Interviewer: The target is the thiol-disulfide oxidoreductase DCC from Pseudomonadota: MPKPVVYYDGGCPVCRREIGFYQTCPGAERIAWQDISQAPELVAADLTRGQALARLHARRGDGTLVNGAAAFALIWEQLPAFKPAAWLLRRAPILALAEWLYNGFLRLRRLWRRA

The starting binder is this nanobody, with both chains numbered sequentially: EVQLVESGGGLVQPGGSLTLSCAASGFTFSLATMAWYRQAPGKKRELVAGIDSRGSTGYMDSVKGRFTISRDNAKNSVYLQMNSLRAEDTAVYYCAAIEGLDTLFEENVDYWGQGTLVTVSS

This is the structural model for those sequences.
């Protein structure tokens, strides 16, 4: 079974800190971490660099591409310390709330990156 | 043993068309992401187009609308239809296979073909 892939923005300090923390956690070796900050415009057949910079994207072992809160849930599923939180996040009402909060963060980040 | 054999390269006039083929063996083709890269003289090798195991296609902006990538899992083959060719498309074109990841980064390519030369000249 191929490893899940996480496409992250290594040029975003907040994102880099969070991803860096996950990379130190037990289980992080189960994820293929791909920094797309300096990638060419096409990261994968179904994913552009622009899309990957706009939102966190991740690919499950079966090839399914997810983004936003679902991408974080994928990360947490691979980390034993975060597995109970991943199960909870995958509940539809909780996922919807997390997605709304994440969209808020992305809007704040856009204000900083656009300047 | 893994083999990727390109064919279909040649000399063509500007505005012309050419179809490249890549016949694959030695790995599970239906599960692999396939891509075409090219290298012009004196330049770095660059991605042209990719197609994943699900049939999703992606193109670099320089070729979007002119090139079409396709695959035939029954024949273990990937194709690149090149239309409206320009002088800047002159390069050696390489077939690439990526197992286990759907990422099109050059450093993740597991197998390379030998390359086929495409020359676009008057």
């Amino acid at each position: 079974m191929p490893k899940p892939v996480v496409y992250y923005d290594g040029g975003c300090p907040v994102c880099r800190r969070e991803i860096g923390f996950y990379q130190t956690c037990p289980g992080a070796e189960r994820i293929a971490w791909q920094d797309i900050s300096q990638a060419p415009e096409l990261v994968a057949a179904d994913l552009t660099r622009g899309q990957a910079l706009a939102r966190l994207h991740a690919r499950r072992g079966d090839g399914t591409l997810v983004n936003g809160a679902a991408a974080f849930a994928l990360i947490w599923e691979q980390l034993p310390a975060f597995k109970p939180a991943a199960w909870l996040l995958r509940r539809a009402p909780i996922l919807a709330l997390a997605e709304w909060l994440y969209n808020g963060f992305l809007r704040l980040r856009r204000l900083w990156r656009r300047a | 043993e893994v083999q990727l054999v390109e064919s279909g390269g040649g000399l063509v006039q500007p505005g012309g068309s050419l179809t490249l083929s890549c016949a694959a063996s030695g790995f599970t083709f239906s599960l692999a992401t396939m891509a075409w890269y090219r290298q012009a003289p004196g330049k770095k090798r660059e991605l042209v187009a990719g197609i994943d195991s699900r049939g999703s296609t992606g193109y670099m902006d320089s070729v979007k609308g002119r090139f079409t990538i396709s695959r035939d899992n029954a024949k273990n083959s990937v194709y690149l239809q090149m239309n409206s060719l320009r002088a800047e498309d002159t390069a050696v074109y390489y077939c690439a296979a990526i197992e286990g990841l759907d990422t099109l980064f050059e450093e993740n390519v597991d197998y390379w073909g030998q390359g086929t030369l495409v020359t676009v000249s008057s």

Designer: All structures and binding effects here are computed predictions, not laboratory measurements.

Interviewer: Could the binder substitutions Gly50Ile and Leu101Pro boost affinity?

Designer: No, predicted binding falls sharply. Gly50 in CDR2 grazes target Ala45, and Leu101 in CDR3 grazes target Val5 and Ala32. The mutant has no reliable placement, so I can't tell whether added bulk or proline's rigid backbone is responsible. The starting nanobody remains the working design.

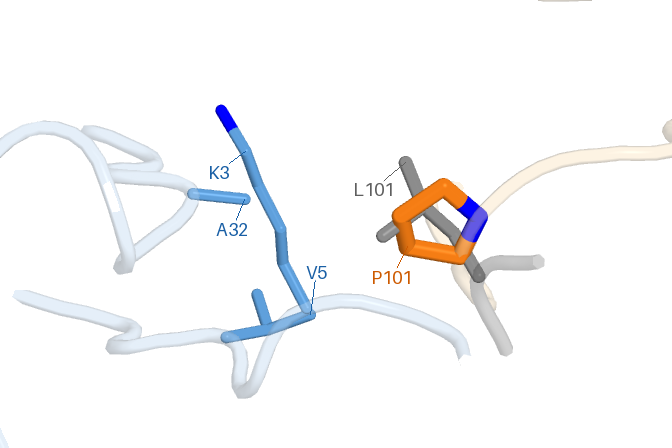
Leu101Pro near target Lys3, Val5 and Ala32, with the old side chain gray, the new one orange and target residues blue. These views use one predicted model apiece and draw its polar contacts as dashes; the description keeps to bonds found in a majority of the models.

Interviewer: Do Gly50Asn and Gly58Ala push affinity up or down?

Designer: Far down, in the prediction. Both glycines lie against target Ala45, Gly58 also brushes target Leu42, and the mutant finds no convincing fit. There may be little room for side chains here.

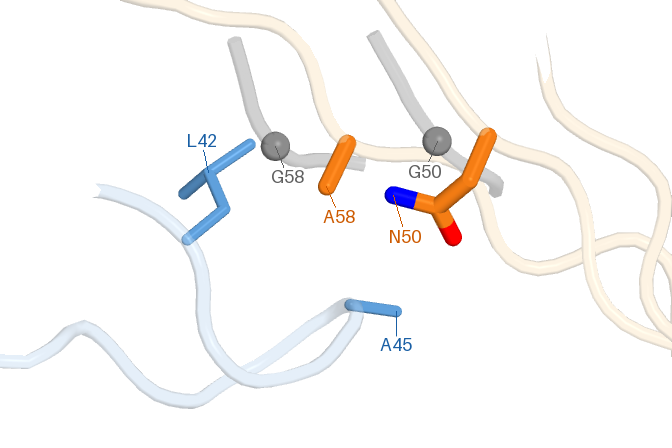
Gly58Ala and Gly50Asn beside target Leu42 and Ala45.

Interviewer: What is the expected affinity change for Phe105Ser?

Designer: A decrease. This CDR3 ring rests on target Gln34, Ala39 and Val43, and with serine the binding position becomes uncertain. A small polar side chain probably leaves that largely nonpolar patch uncovered.

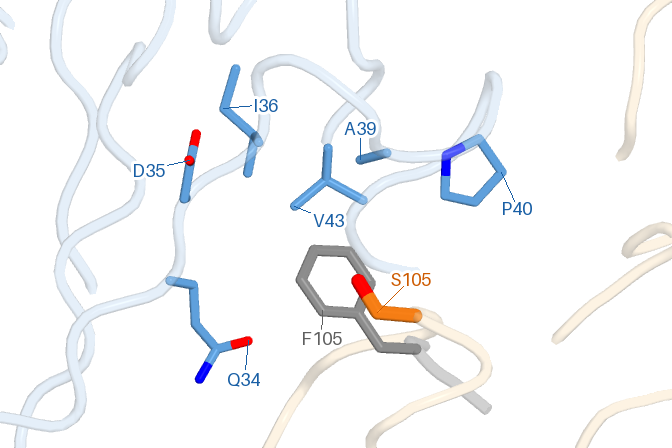
Phe105Ser with target Gln34, Ala39 and Val43.

Interviewer: Could Asp102Ser, Thr103Leu and Asn108Ile strengthen binding?

Designer: No, they are predicted to weaken it greatly. In the working design's CDR3, Asp102 forms a salt bridge with target Arg59, Thr103 sits against target Tyr7, and Asn108 hydrogen-bonds to target Gln34. The mutant has no dependable placement, perhaps because it gives up several polar groups at once.

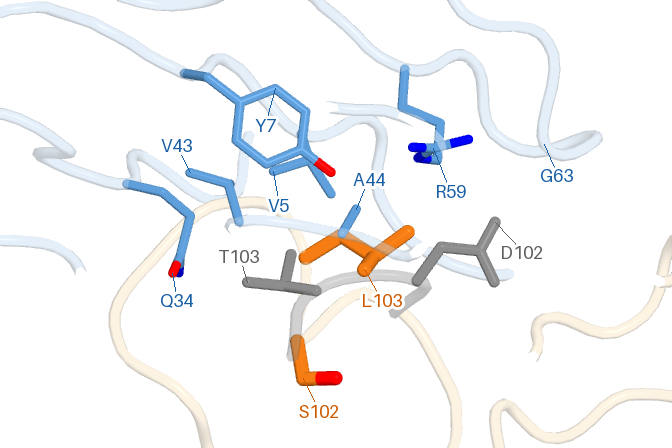
Thr103Leu and Asp102Ser overlaid on the working design's pose, near target Tyr7, Gln34 and Arg59.

Interviewer: Which way do Asp52Phe, Ser56Asp and Leu101Asp move affinity?

Designer: Steeply down, as modelled, with no clear binding position. Binder Asp52 rests on target Ala45, and binder Ser56 skims target Ala45 and Asp46. A new aspartate at 56 could repel that Asp46, while one at 101 would face nonpolar target Val5 and Ala32.

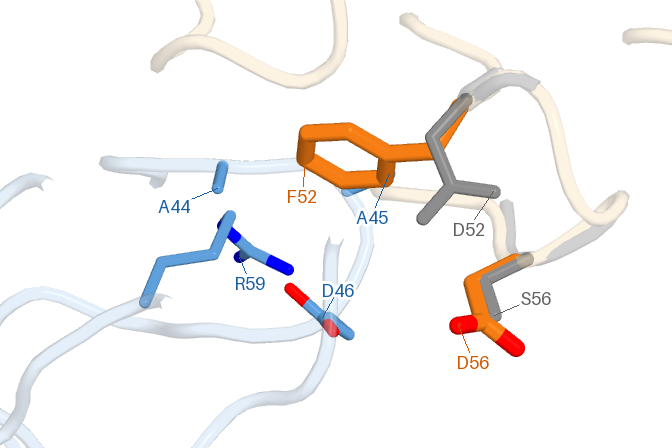
Asp52Phe and Ser56Asp overlaid on the working design's pose, near target Ala45 and Asp46.

Interviewer: What change is expected from Arg54Lys, Gly100Asn and Asp102Thr?

Designer: None to speak of, so the working design stays. Lys54 loses arginine's salt bridge to target Asp46 and hydrogen bond to target Gly63, and Asn100 only brushes target Pro2. Thr102 trades a salt bridge for hydrogen bonds to target Tyr7 and Arg59, while binder Thr103 gains contact with target Val43. Gains and losses may cancel.

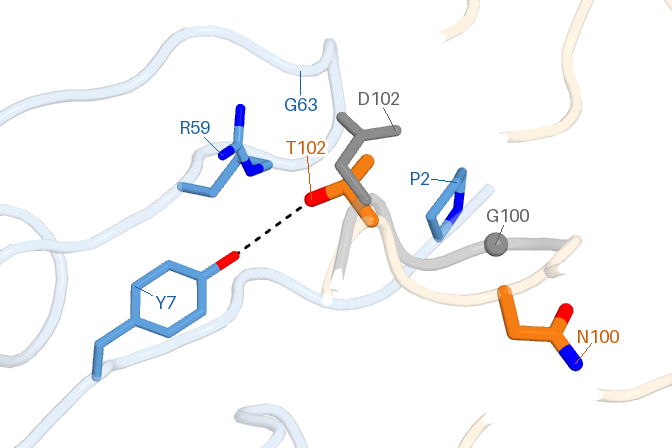
Asp102Thr and Gly100Asn with target Pro2, Tyr7, Arg59 and Gly63.

Interviewer: Could Asp102Val with Asn108Lys boost binding?

Designer: No, computed binding drops, and the complex is poorly defined. Valine resembles threonine in shape, but its side chain offers target Arg59 neither a charge nor a hydrogen bond. Lysine may also disrupt the bond from binder position 108 to target Gln34.

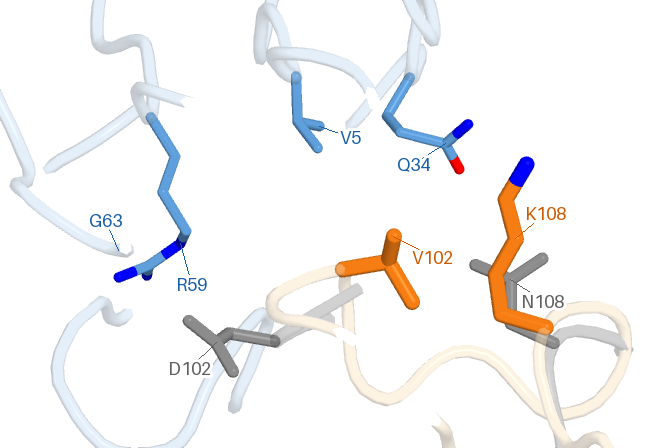
Asp102Val and Asn108Lys with target Gln34 and Arg59.

Interviewer: I'd welcome your opinion on whether Arg54Lys, Gly58Leu and Tyr59Glu push affinity up or down.

Designer: Down, by a large predicted margin, with no trustworthy fit. Binder Tyr59 lightly touches target Glu41 and Leu42, so glutamate could meet repulsion, and Leu58 could crowd the same target loop. Lys54 is tolerated in an earlier combination, making it the weaker suspect.

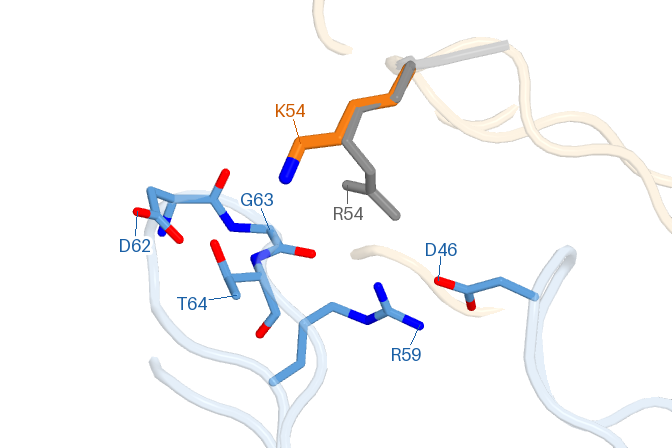
Arg54Lys overlaid on the working design's pose, near target Asp46, Arg59 and Gly63.

Interviewer: What is the expected change for Ser56Trp?

Designer: A decrease. Serine makes only glancing contact with target Ala45 and Asp46, and the mutant cannot be placed reliably. Tryptophan may be too bulky for this edge of the interface.

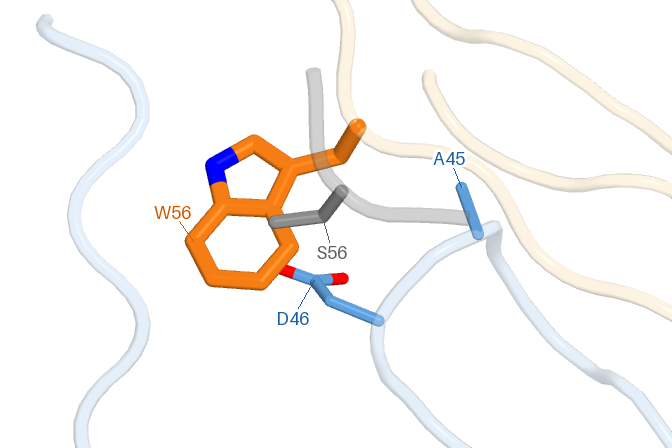
Ser56Trp beside target Ala45 and Asp46.

Interviewer: Could Phe105Arg raise affinity?

Designer: No, predicted binding stays about level, and it isn't kept. The ring's packing gives way to a hydrogen bond with the backbone of target Asp35. Binder Asp102 gains a backbone hydrogen bond to target Tyr7, while binder Asn108 loses its bond to target Gln34. Arginine's reach may offer compensation that serine cannot.

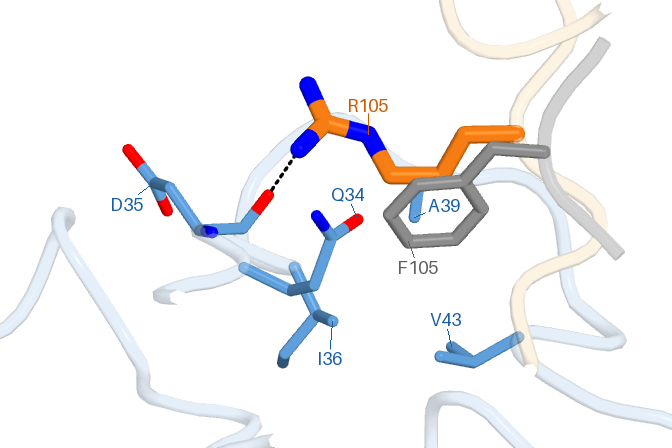
Phe105Arg with target Gln34, Asp35, Ala39 and Val43.

Interviewer: Does Asp52Thr push affinity up or down?

Designer: Down, by prediction. The aspartate lies on target Ala45, close to the like-charged target Asp46. Threonine removes the charge, yet the mutant has no settled position. Its branching next to the backbone may fit poorly.

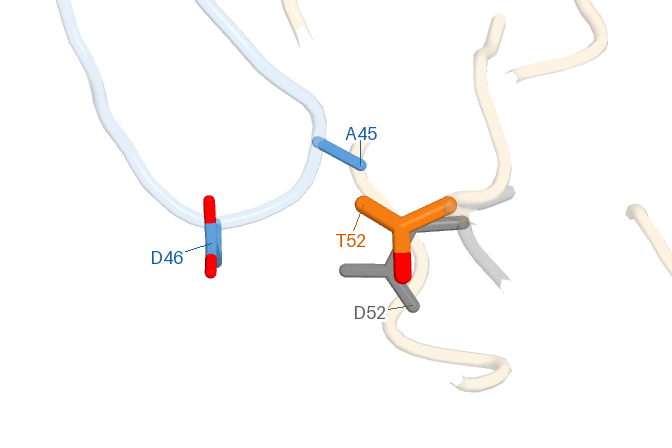
Asp52Thr beside target Ala45 and Asp46.

Interviewer: What is expected from Arg54Lys, Gly100Tyr and Phe105Pro?

Designer: A decrease in modelled affinity. Lys54 again lacks the salt bridge to target Asp46, Tyr100 merely skims target Pro2 and Lys3, and Pro105 rests on target Gln34, Pro40 and Val43. Binder Asp102 also loses its bridge to target Arg59. New hydrogen bonds to target Tyr7 and Gln34 apparently don't cover the losses.

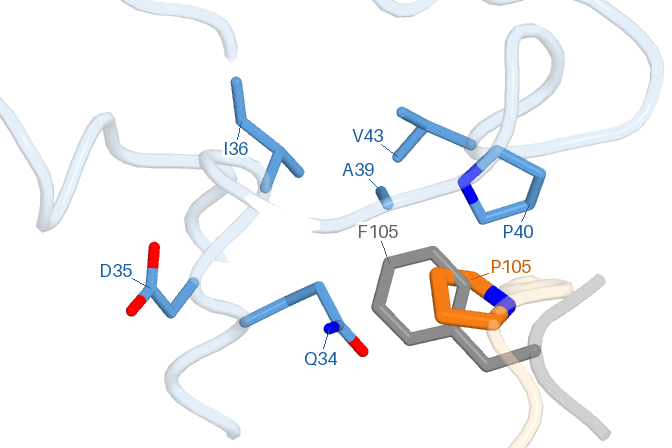
Phe105Pro with target Gln34, Pro40 and Val43.

Interviewer: Could Phe105Leu boost binding?

Designer: Yes, it is predicted to, and this becomes the working design. Leucine keeps the ring's contacts with target Gln34, Ala39 and Val43. Binder Asp102 adds a backbone hydrogen bond to target Tyr7, and binder Thr103 a hydrogen bond to target Gln34. A smaller hydrophobic group may let CDR3 settle while still covering the patch.

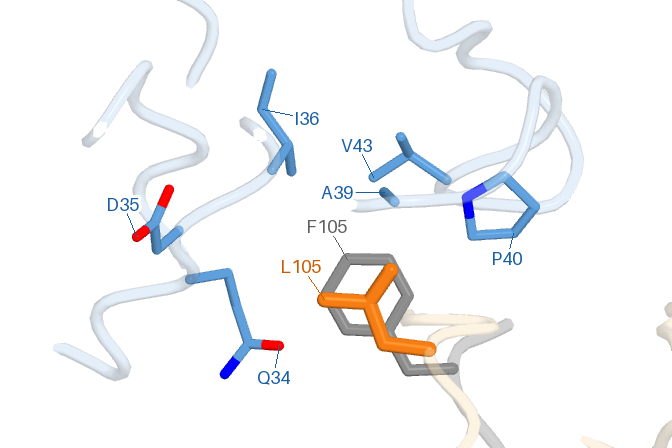
Phe105Leu with target Gln34, Ala39 and Val43.

Interviewer: Do Asp52Asn and Gly100Asn move affinity up or down from there?

Designer: Up, as computed, and both join the working design. Asn52 stays on target Ala45 without a like charge beside target Asp46, while Asn100 just brushes target Pro2. Binder Met60 picks up contact with target Pro40, though binder Asp102 now nears target Asp46. Keeping aspartate's shape without its charge plausibly helps, but neither substitution is isolated.

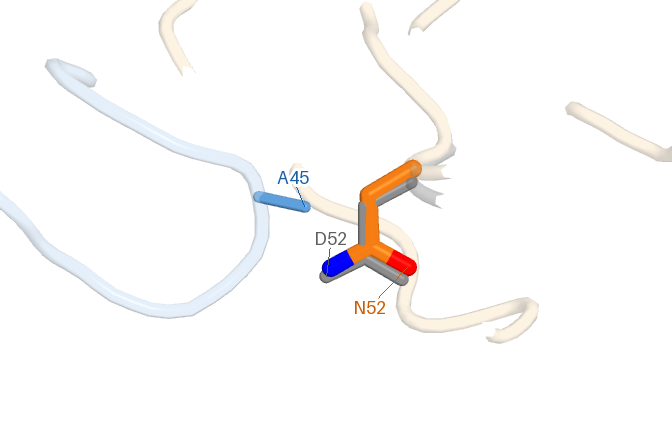
Asp52Asn beside target Ala45.

Interviewer: What is the expected change for Asn52Trp, Arg54Tyr and Thr57Phe?

Designer: A large decrease. Binder Asn52 and, faintly, Thr57 touch target Ala45, while binder Arg54, now without its salt bridge, rests on target Gly63. No credible complex emerges, possibly because three aromatic groups overcrowd CDR2.

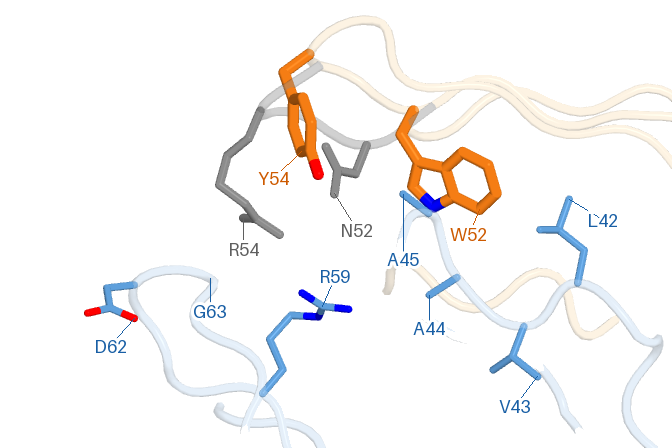
Asn52Trp and Arg54Tyr with target Ala45, Arg59 and Gly63.

Interviewer: Could Arg54Lys, Asp102Thr and Leu105Pro improve binding?

Designer: No, predicted binding falls heavily, and the placement is uncertain. Threonine cannot keep the salt bridge to target Arg59, and proline may distort CDR3 where leucine covers target Ala39 and Val43. Lys54 and Thr102 appear together in an earlier neutral mutant, which points toward proline, although the background differs.

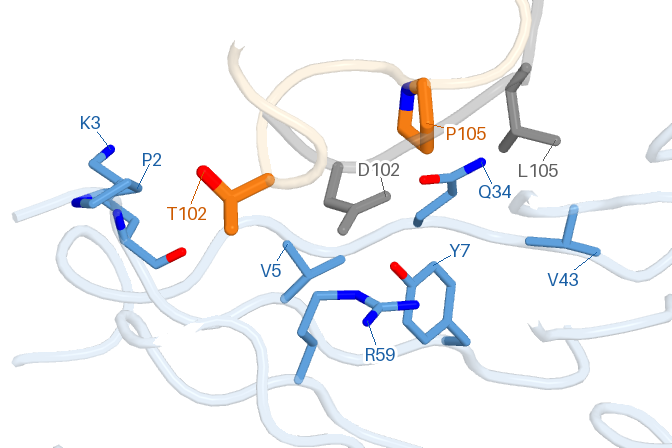
Asp102Thr and Leu105Pro with target Tyr7, Gln34, Val43 and Arg59.

Interviewer: In your view, do Thr57Gln, Ile98Tyr and Leu101Ile push affinity up or down?

Designer: Up, in the prediction, and all three are carried forward. Ile101 packs against target Val5 and Ala32, which leucine only grazes, and binder Asp102 is no longer close to target Asp46. Gln57 still just skims target Ala45, and position 98 has no consistent target contact either way. Better nonpolar packing is a plausible cause, but the three effects can't be separated.

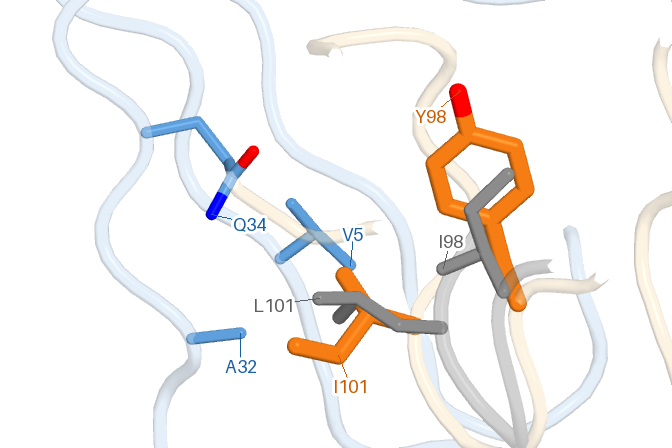
Leu101Ile and Ile98Tyr with target Val5, Ala32 and Gln34.

Interviewer: What affinity change is expected for Gly58Tyr?

Designer: A large decrease. Glycine lies lightly against target Leu42 and Ala45, and tyrosine leaves no convincing fit. This single substitution supports the idea that position 58 lacks room for bulk.

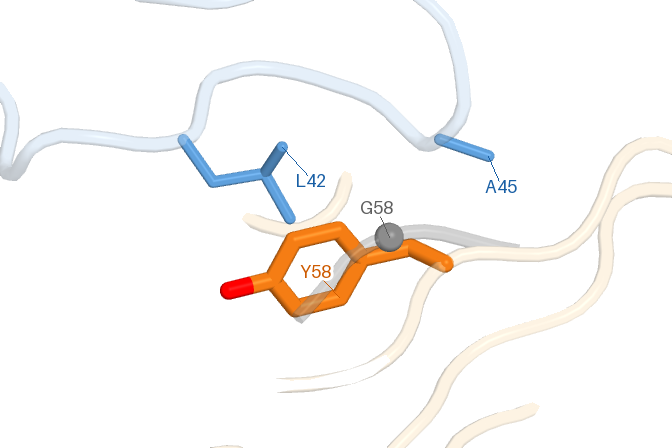
Gly58Tyr beside target Leu42 and Ala45.

Interviewer: Could Gln57Thr with Asp102Gly boost binding?

Designer: No, modelled binding is much weaker. The restored Thr57 brushes target Ala45 as glutamine does, but Gly102 loses the links to target Tyr7 and Arg59 and only grazes target Ala44. Binder Ile101 and Leu105 also lose packing, although Thr103 and Leu104 gain some. I infer that residue 102 helps hold CDR3 in place.

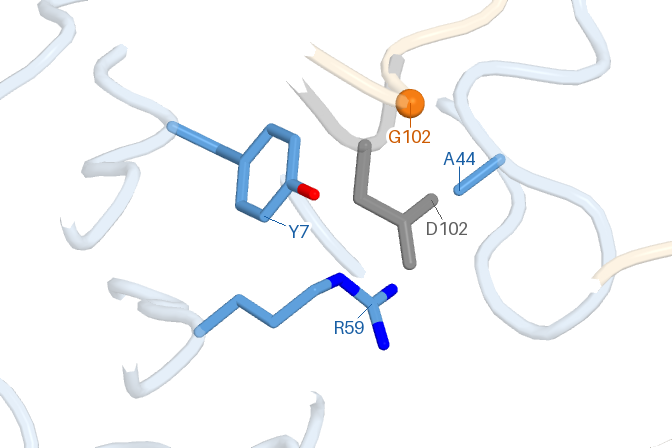
Asp102Gly with target Tyr7, Ala44 and Arg59.

Interviewer: Which design comes out best overall?

Designer: The one carrying Asp52Asn, Thr57Gln, Ile98Tyr, Gly100Asn, Leu101Ile and Phe105Leu. It has a confidently modelled interface and far better predicted binding than the start: EVQLVESGGGLVQPGGSLTLSCAASGFTFSLATMAWYRQAPGKKRELVAGINSRGSQGYMDSVKGRFTISRDNAKNSVYLQMNSLRAEDTAVYYCAAYENIDTLLEENVDYWGQGTLVTVSS

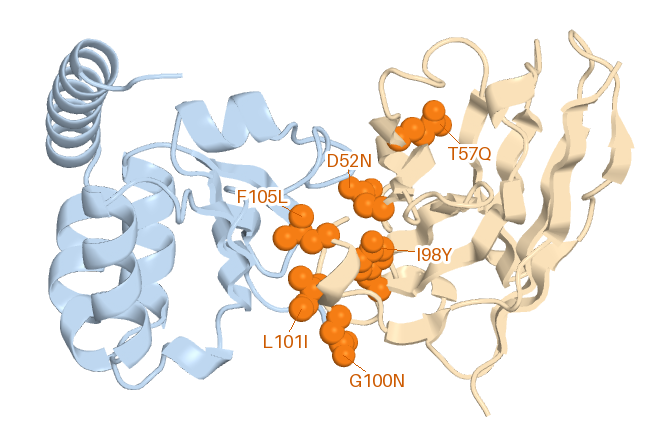
The final complex, with the target pale blue, the binder pale orange and side chains that differ from the start as orange spheres.

Interviewer: What does this target want from a binder?

Designer: The predictions favor a CDR3 with medium-sized hydrophobic side chains: Ile101 on target Val5 and Ala32, Leu104 on target Leu42 and Ala44, and Leu105 on target Gln34, Ala39 and Val43. Only Leu105 shows its benefit as a single substitution.

Around these, they favor polar partners: Asp102 for target Arg59, and Thr103 and Asn108 for target Gln34. The backbones of binder Asn100, Asp102 and Leu104 hydrogen-bond to target Lys3, Tyr7 and Val43, respectively. The binder's framework residues Leu47, Met60 and Asp61, never varied here, cover the target loop from Pro40 to Leu42.

In CDR2, the predictions favor a compact surface against target Ala45, with glycines at 50 and 58, neutral asparagine at 52 and serine at 56. They disfavor threonine at 52, large aromatics at 56 or 58, and serine at 105. On the weaker evidence of combined substitutions, they also disfavor proline at 101 or 105 and leaving position 102 without a polar side chain that reaches target Arg59.